# Side-chain substitutions in a minibinder against a SnoaL-like enzyme

The target is a putative SnoaL-like aldol condensation-catalyzing enzyme from Acidobacteriaceae, possibly a single domain of the protein.

Target sequence: MSEENKRAAIAYFEKAINEFDTDTAIALHGGKHYKQHNPLIEDDWAGLKKFVGWLRDNHPEGRLHIKRAFADGDFVLLHSEWVRTPGERGEAVVDIVRFEDGKIVEHWDVVQPIPENPKNNNTMF

The starting design was a helical minibinder of 65 residues.

Starting sequence: VTVDLDALSRRYPEDSLAQYLISRLQAFQRMRDAHGDDDPAENADIDREYAFALDQLEFYIAMLQ

The predicted pose of the binder on its target:
Amino acid sequence: MSEENKRAAIAYFEKAINEFDTDTAIALHGGKHYKQHNPLIEDDWAGLKKFVGWLRDNHPEGRLHIKRAFADGDFVLLHSEWVRTPGERGEAVVDIVRFEDGKIVEHWDVVQPIPENPKNNNTMF
Amino acid sequence: VTVDLDALSRRYPEDSLAQYLISRLQAFQRMRDAHGDDDPAENADIDREYAFALDQLEFYIAMLQ
Repeated sequence: MSEENKRAAIAYFEKAINEFDTDTAIALHGGKHYKQHNPLIEDDWAGLKKFVGWLRDNHPEGRLHIKRAFADGDFVLLHSEWVRTPGERGEAVVDIVRFEDGKIVEHWDVVQPIPENPKNNNTMF
Repeated sequence: VTVDLDALSRRYPEDSLAQYLISRLQAFQRMRDAHGDDDPAENADIDREYAFALDQLEFYIAMLQ
């Protein structure tokens, strides 16, 4: 259950974000409803489709690099780097999704730009 | 890229999320102006925060269309 949910979440983000294919991602991994907690994105799957469409149109070379994922109960957390253009500095991203019956039904995120001049050399990953 | 934040603010006068996003961009502009060229590393980080906030504003406005 938790390990299956973790694999499903990774596959979902790869399909939806890195392939800009929300229809397939939702068909494979999405629940009937989808509660969105990012304040800039409209609720339900329609909000996600608009967001991903905007990403495709504005950042077609964008790439989400999933660094690690954790599953606990019905929740999966993904720690990732989002890069808009290859070779540019990106953002640190934490995504959290909640599962019901093996399907994604809820999402939160936190995003922080990666500074050019950090106080240490460990990266944000 | 030059964005007319005052024009955008007038276009969405009752959209509190748009106003919040615009005010964040204005704050970064004020920080940048206050620093001048004295600290290139800090200015680079301010410019990064501005670019991130601008992307959020542009996305949000696109969704209003």

The site on the target comprised helical residues K50, F51 and W54, strand residues E91, V111 and P113, and loop residues including P39 to I41, H59, R84, R89 and I114 to N117. The binder lay across it mainly with helix 3, while its L17 and L21, on helix 2, touched target L40.

All structures and outcomes here were computed by a predictive model, so real binding may differ. Each variant was made from, and compared with, the best design up to that point, called the template. Substitutions always refer to the binder.

## 1. D45F+F52Y+E58Y

D45F+F52Y+E58Y was predicted to impair binding. On helix 3, binder D45 had hydrogen-bonded to the backbone of target E116, F52 had rested against target E91, V111 and P113, and E58 had grazed target W54. Phenylalanine cannot make the aspartate's hydrogen bond, which is one possible cause, but the variant could not be placed reliably.

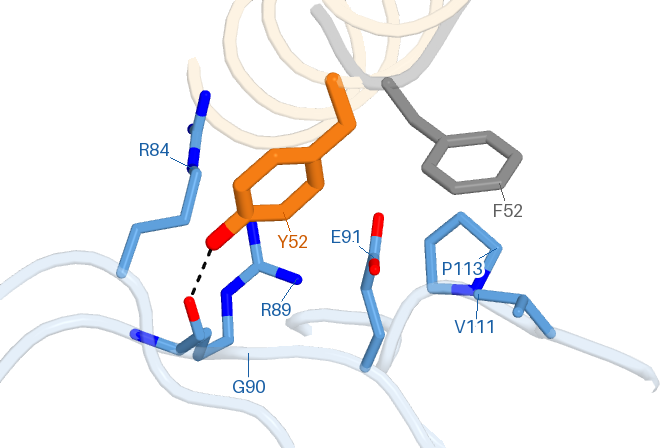
F52Y near target E91, V111 and P113, with the old side chain gray, the new one orange and target residues blue. In every panel, a dashed line is a polar contact in that particular model; some don't hold up in repeat predictions, and the text doesn't count them.

## 2. A41Y

A41Y left computed binding about level, and the template stood. Both alanine and tyrosine at this helix 3 position touched target N117 and made a backbone hydrogen bond to it, while binder D45 gained contact with target E116. A backbone bond needs no particular side chain, which may explain the tolerance.

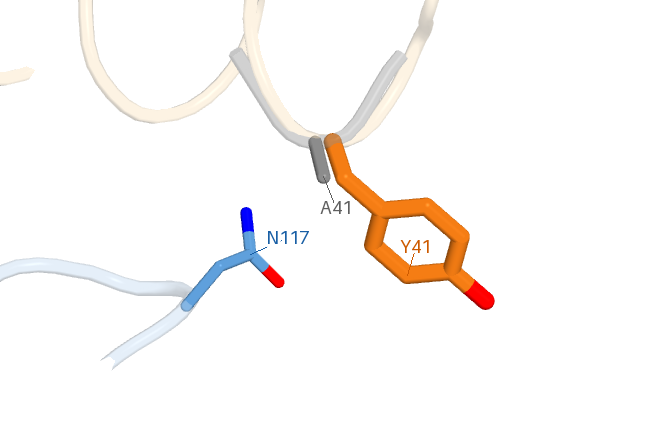
A41Y beside target N117.

## 3. A41S+R48W+M63Y

By the score, A41S+R48W+M63Y was inferior. Along helix 3, A41 had met target N117, R48 had hydrogen-bonded to the backbone of target R89 and G90, and M63 had leaned on target K50 and W54. Rigid rings may have fitted poorly in place of two flexible chains, though no dependable pose emerged to show it.

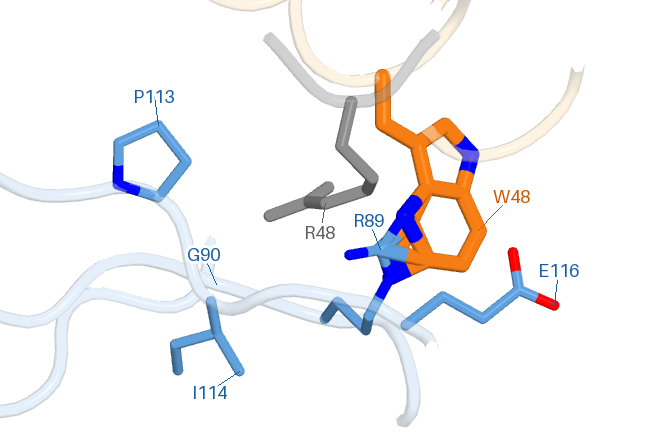
R48W with target R89, G90, P113, I114 and E116.

## 4. L17D+D45E

Computed binding went down with L17D+D45E, and the binder's position became uncertain. The first substitution put a charge where leucine had touched nonpolar target L40. The second kept the acid but lengthened it, perhaps spoiling its alignment with the backbone of target E116. Either could have been responsible.

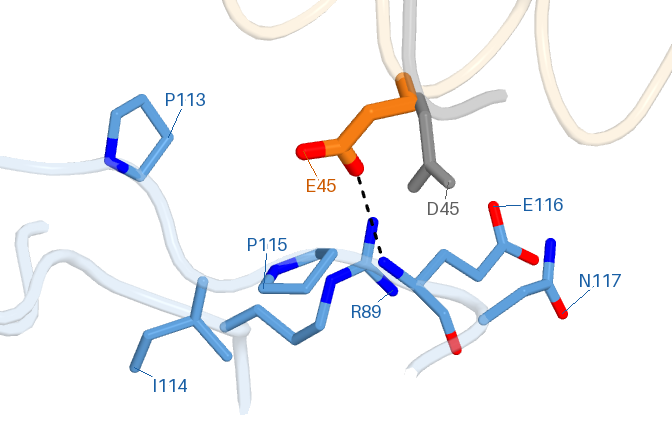
D45E beside target R89 and the stretch from P113 to N117.

## 5. A44N+F59I

A44N+F59I was inferior by the score and gave no trustworthy complex. Binder A44 had only brushed target E116 and N117, whereas F59 had nestled among target L40, I41, F51 and W54. Isoleucine is smaller and lacks a flat ring, so it may have covered that hydrophobic patch poorly, although the asparagine could also have contributed.

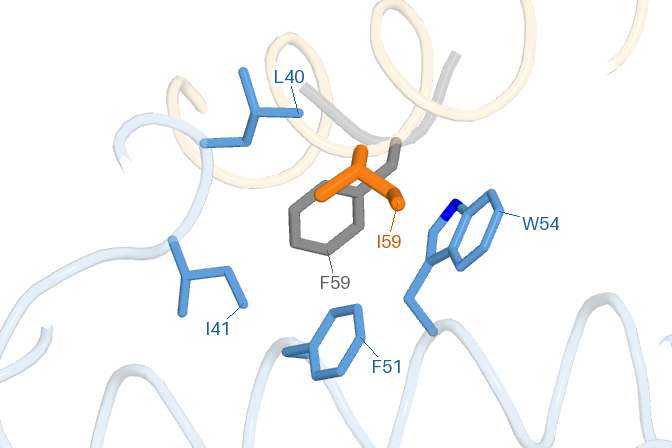
F59I among target L40, I41, F51 and W54.

## 6. R48V

R48V was predicted to improve binding and became the template. The arginine, midway along helix 3, had hydrogen-bonded to the backbone of target R89 and G90, but it also held a positive charge close to that of R89. Valine only skimmed target R89, P113, I114 and E116, and binder D45 gained contact and a hydrogen bond with the target at N117. Removing the like charge and bulk apparently outweighed the lost bonds.

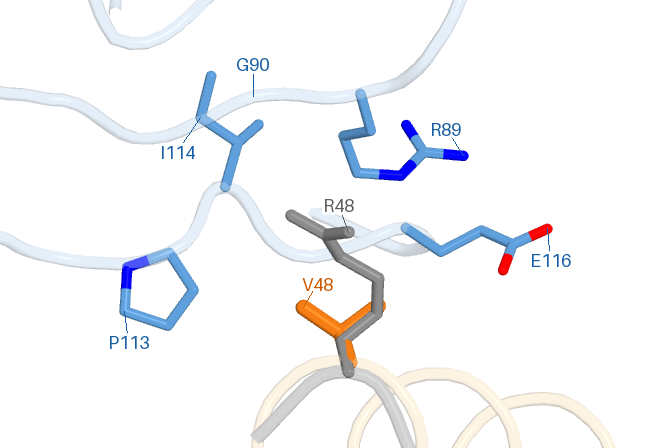
R48V with target R89, G90, P113, I114 and E116.

## 7. L17I+E58G

With L17I+E58G, computed binding went down. Leucine at binder position 17 had sat against target L40, but isoleucine made only glancing contact with L40 and P39. Position 58 remained marginal to target W54. Elsewhere, binder V48 settled onto target P113 while binder D55 lost contact with W54. The loosened contacts may have mattered, but the two substitutions could not be separated.

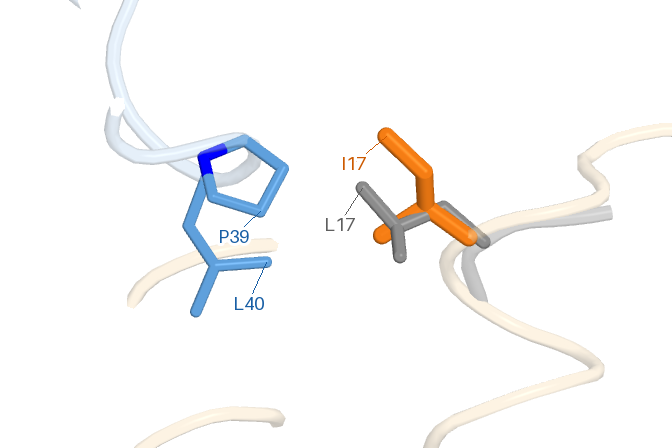
L17I beside target P39 and L40.

## 8. D45F+F52E+D55P

D45F+F52E+D55P was far inferior by the score, with no reliable pose. Binder D45 had hydrogen-bonded to the target backbone at E116 and N117, and D55 had made a salt bridge with target R84 and a hydrogen bond to target H59. Neither replacement could do the same. F52E also put an acid where a ring had met target E91, V111 and P113, and proline probably disturbed helix 3.

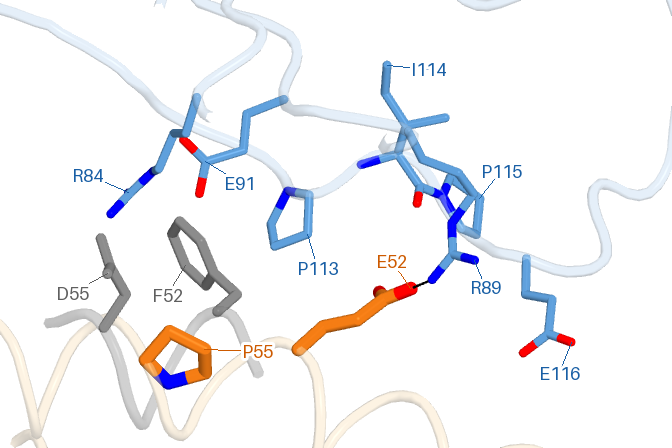
F52E and D55P with target R84, R89, E91 and P113 to E116.

## 9. L17F+E49V

Computed binding fell steeply for L17F+E49V. Binder L17 had contacted target L40, and E49 on helix 3 had lain at the fringe of target P113. A larger ring might have crowded L40, and valine favors helices less than glutamate does. With the variant's placement uncertain, the contacts could not explain so large a drop.

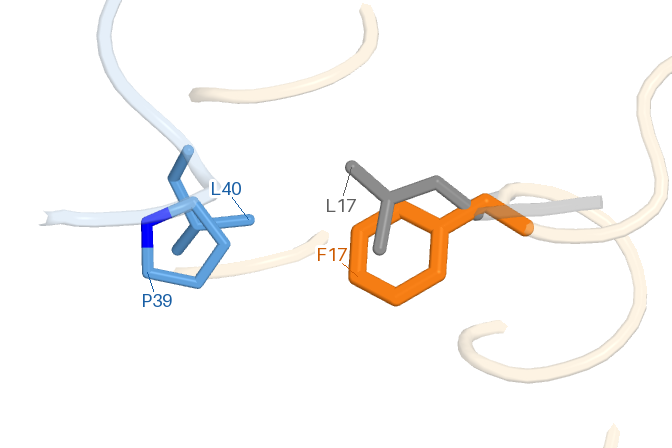
L17F beside target P39 and L40.

## 10. A41R+F59Y

A41R+F59Y was on a par with the template by the score and was not kept. Binder R41 retained the backbone hydrogen bond to target N117 and added contact with it. Y59 still met target L40, F51 and W54 but not I41, while binder L21 gained contact with L40. Keeping an aromatic ring seemed to preserve most of this patch.

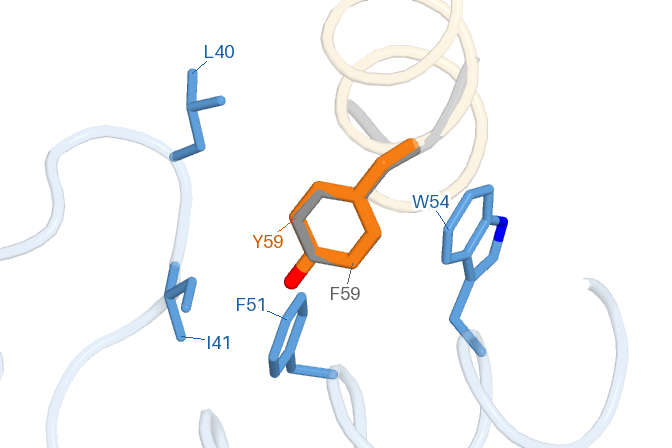
F59Y among target L40, I41, F51 and W54.

## 11. A51D+E58G

A51D+E58G was superior by the score, and both substitutions were carried forward. Alanine at position 51 on helix 3 had made no lasting target contact. Aspartate formed a salt bridge to target R84, joining binder D55 one turn away. G58, like the glutamate, only grazed target W54. The added charge pair was the likelier source of the gain, though it was not tested alone.

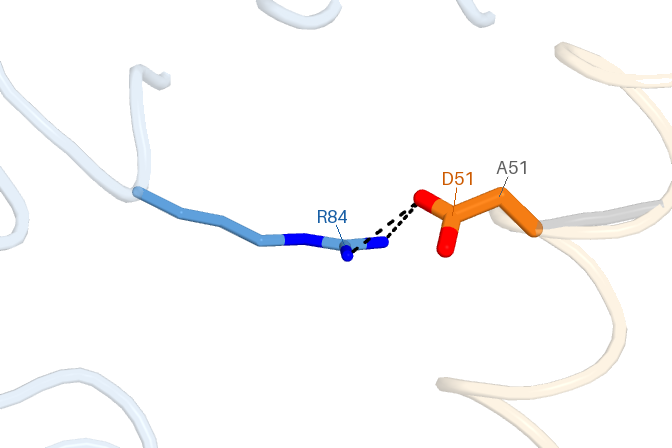
A51D beside target R84.

## 12. L21V+G58M

L21V+G58M was predicted to impair binding severely. Shortening binder L21 removed its faint contact with target L40, and methionine at 58 got no better hold on target W54 than glycine had. Binder Y60 gained contact with L40, while D55 lay less closely against target R84. These modest shifts did not readily account for the size of the loss.

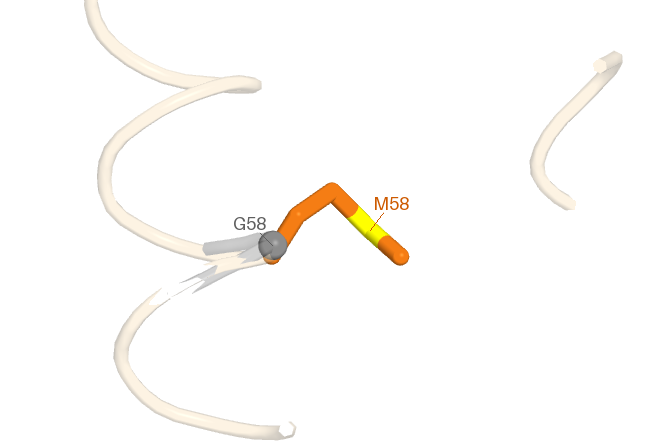
G58M, with no target residue near enough to be drawn.

## 13. V48F+G58A

For V48F+G58A, computed binding went down sharply and no convincing pose remained. Binder V48 had fitted against target P113, and G58 had been at the edge of target W54. As tryptophan may have been in variant 3, phenylalanine was possibly too bulky at 48, but an effect of the alanine could not be excluded.

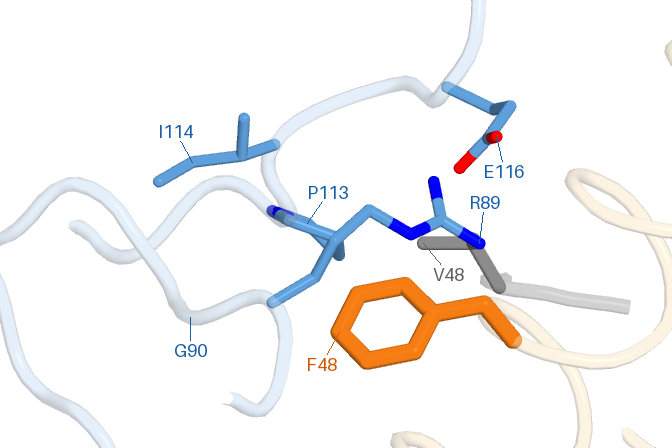
V48F with target R89, G90, P113, I114 and E116.

## 14. L17I+Y60V

L17I+Y60V was predicted to improve binding and became the template. Binder I17 kept leucine's contact with target L40, and V60 on helix 3 touched L40 where tyrosine had made no steady contact. Two compact hydrophobic side chains plausibly suited that leucine. Both L17I and E58G from variant 7 were now in the template, a reminder that a pair's outcome need not condemn its members.

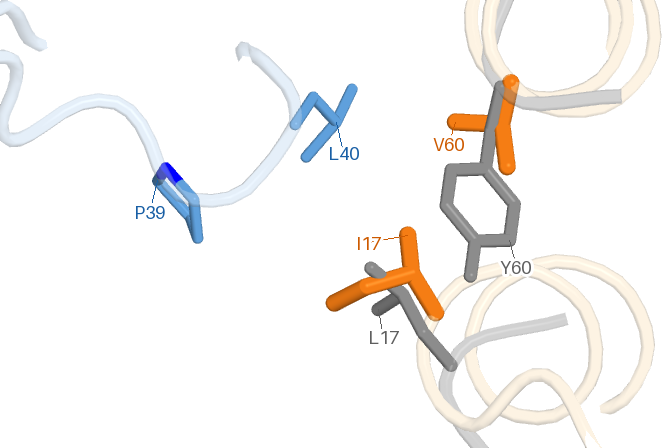
L17I and Y60V near target P39 and L40.

## 15. D55S+G58V+A62Q

By the score, D55S+G58V+A62Q was far inferior. Serine at binder position 55 lost the salt bridge to target R84 and the hydrogen bond to target H59, keeping only faint contacts. V58 stayed peripheral to target W54. Q62 gained a hydrogen bond to W54, which alanine had merely brushed, but binder F59 lost target I41. The new bond apparently could not compensate, and losing the aspartate was the most plausible cost.

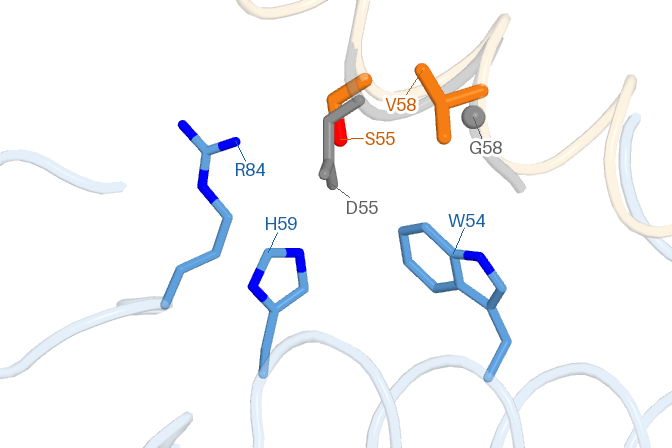
D55S and G58V with target W54, H59 and R84.

## 16. R24K+H35T+A53V

Computed binding went up with R24K+H35T+A53V, and all three entered the template. Binder positions 24 and 35 on helix 2 and 53 on helix 3 made no steady target contact before or after, and I17 actually loosened its contact with target L40. The contacts did not explain the gain, which might have arisen within the binder's own fold.

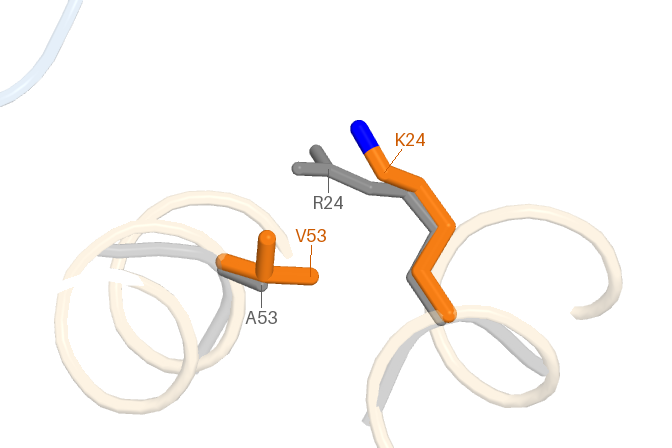
R24K and A53V, with no target residue near enough to be drawn.

## 17. E14G+S23G

E14G+S23G made no appreciable difference to computed binding and was not adopted. Binder E14, in a loop, and S23, on helix 2, had no persistent contact with the target, and neither did the glycines. The neutral result was consistent with positions outside the interface.

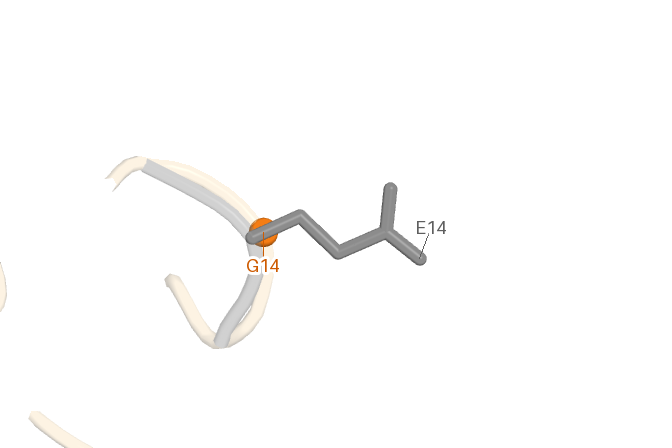
E14G, with no target residue near enough to be drawn.

## 18. I17D+E42V+V48R

I17D+E42V+V48R was predicted to impair binding greatly. Binder D17 pressed a charge against nonpolar target L40, which isoleucine had only skimmed, and position 42 stayed clear of the target. R48 traded valine's contact with target P113 for hydrogen bonds to the backbone of target R89, G90 and I114, again bringing like charges together at R89. This agreed with variant 6 in suggesting that the bonds did not repay the repulsion, although D17 may have shared the cost.

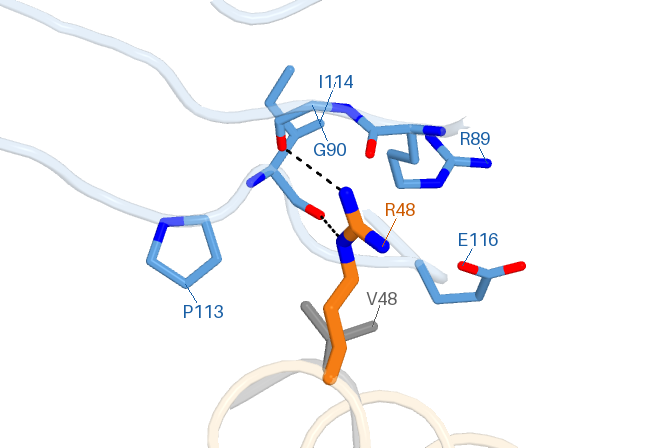
V48R with target R89, G90, P113, I114 and E116.

## The final design and what the target wants

The best design was variant 16, which carried L17I+R24K+H35T+R48V+A51D+A53V+E58G+Y60V. It was far superior to the start by the score, and its interface was predicted with confidence.

Final sequence: VTVDLDALSRRYPEDSIAQYLISKLQAFQRMRDATGDDDPAENADIDVEYDFVLDQLGFVIAMLQ

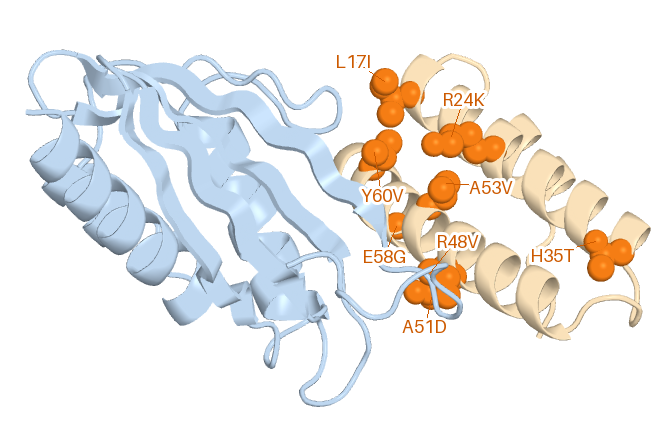
The final complex, with the target pale blue, the binder pale orange and side chains that differ from the start as orange spheres.

The predictions favored an interface carried by binder helix 3. At one end, D45 hydrogen-bonded to the backbone of target E116 and N117, with A44 against E116. Binder position 41 bonded to N117 through the backbone and tolerated large side chains. Next came a small, uncharged residue at 48, with valine against target P113, and phenylalanine at 52 over target E91, V111 and P113.

Further along, the predictions favored aspartates at binder positions 51 and 55, both paired with target R84, with D55 also bonded to target H59. An aromatic ring at 59 covered the hydrophobic patch of target L40, I41, F51 and W54. Binder Q56 and V60 added contact with L40, and M63 reached target K50.

The clearest thing to avoid was arginine at binder position 48, next to target R89. Computed binding also fell in every variant that put a ring at 48, put aspartate or phenylalanine at 17, or replaced D45, F52, D55 or, once installed, G58. Those substitutions always came with others, so the predictions favored avoiding them without establishing the cost of any one.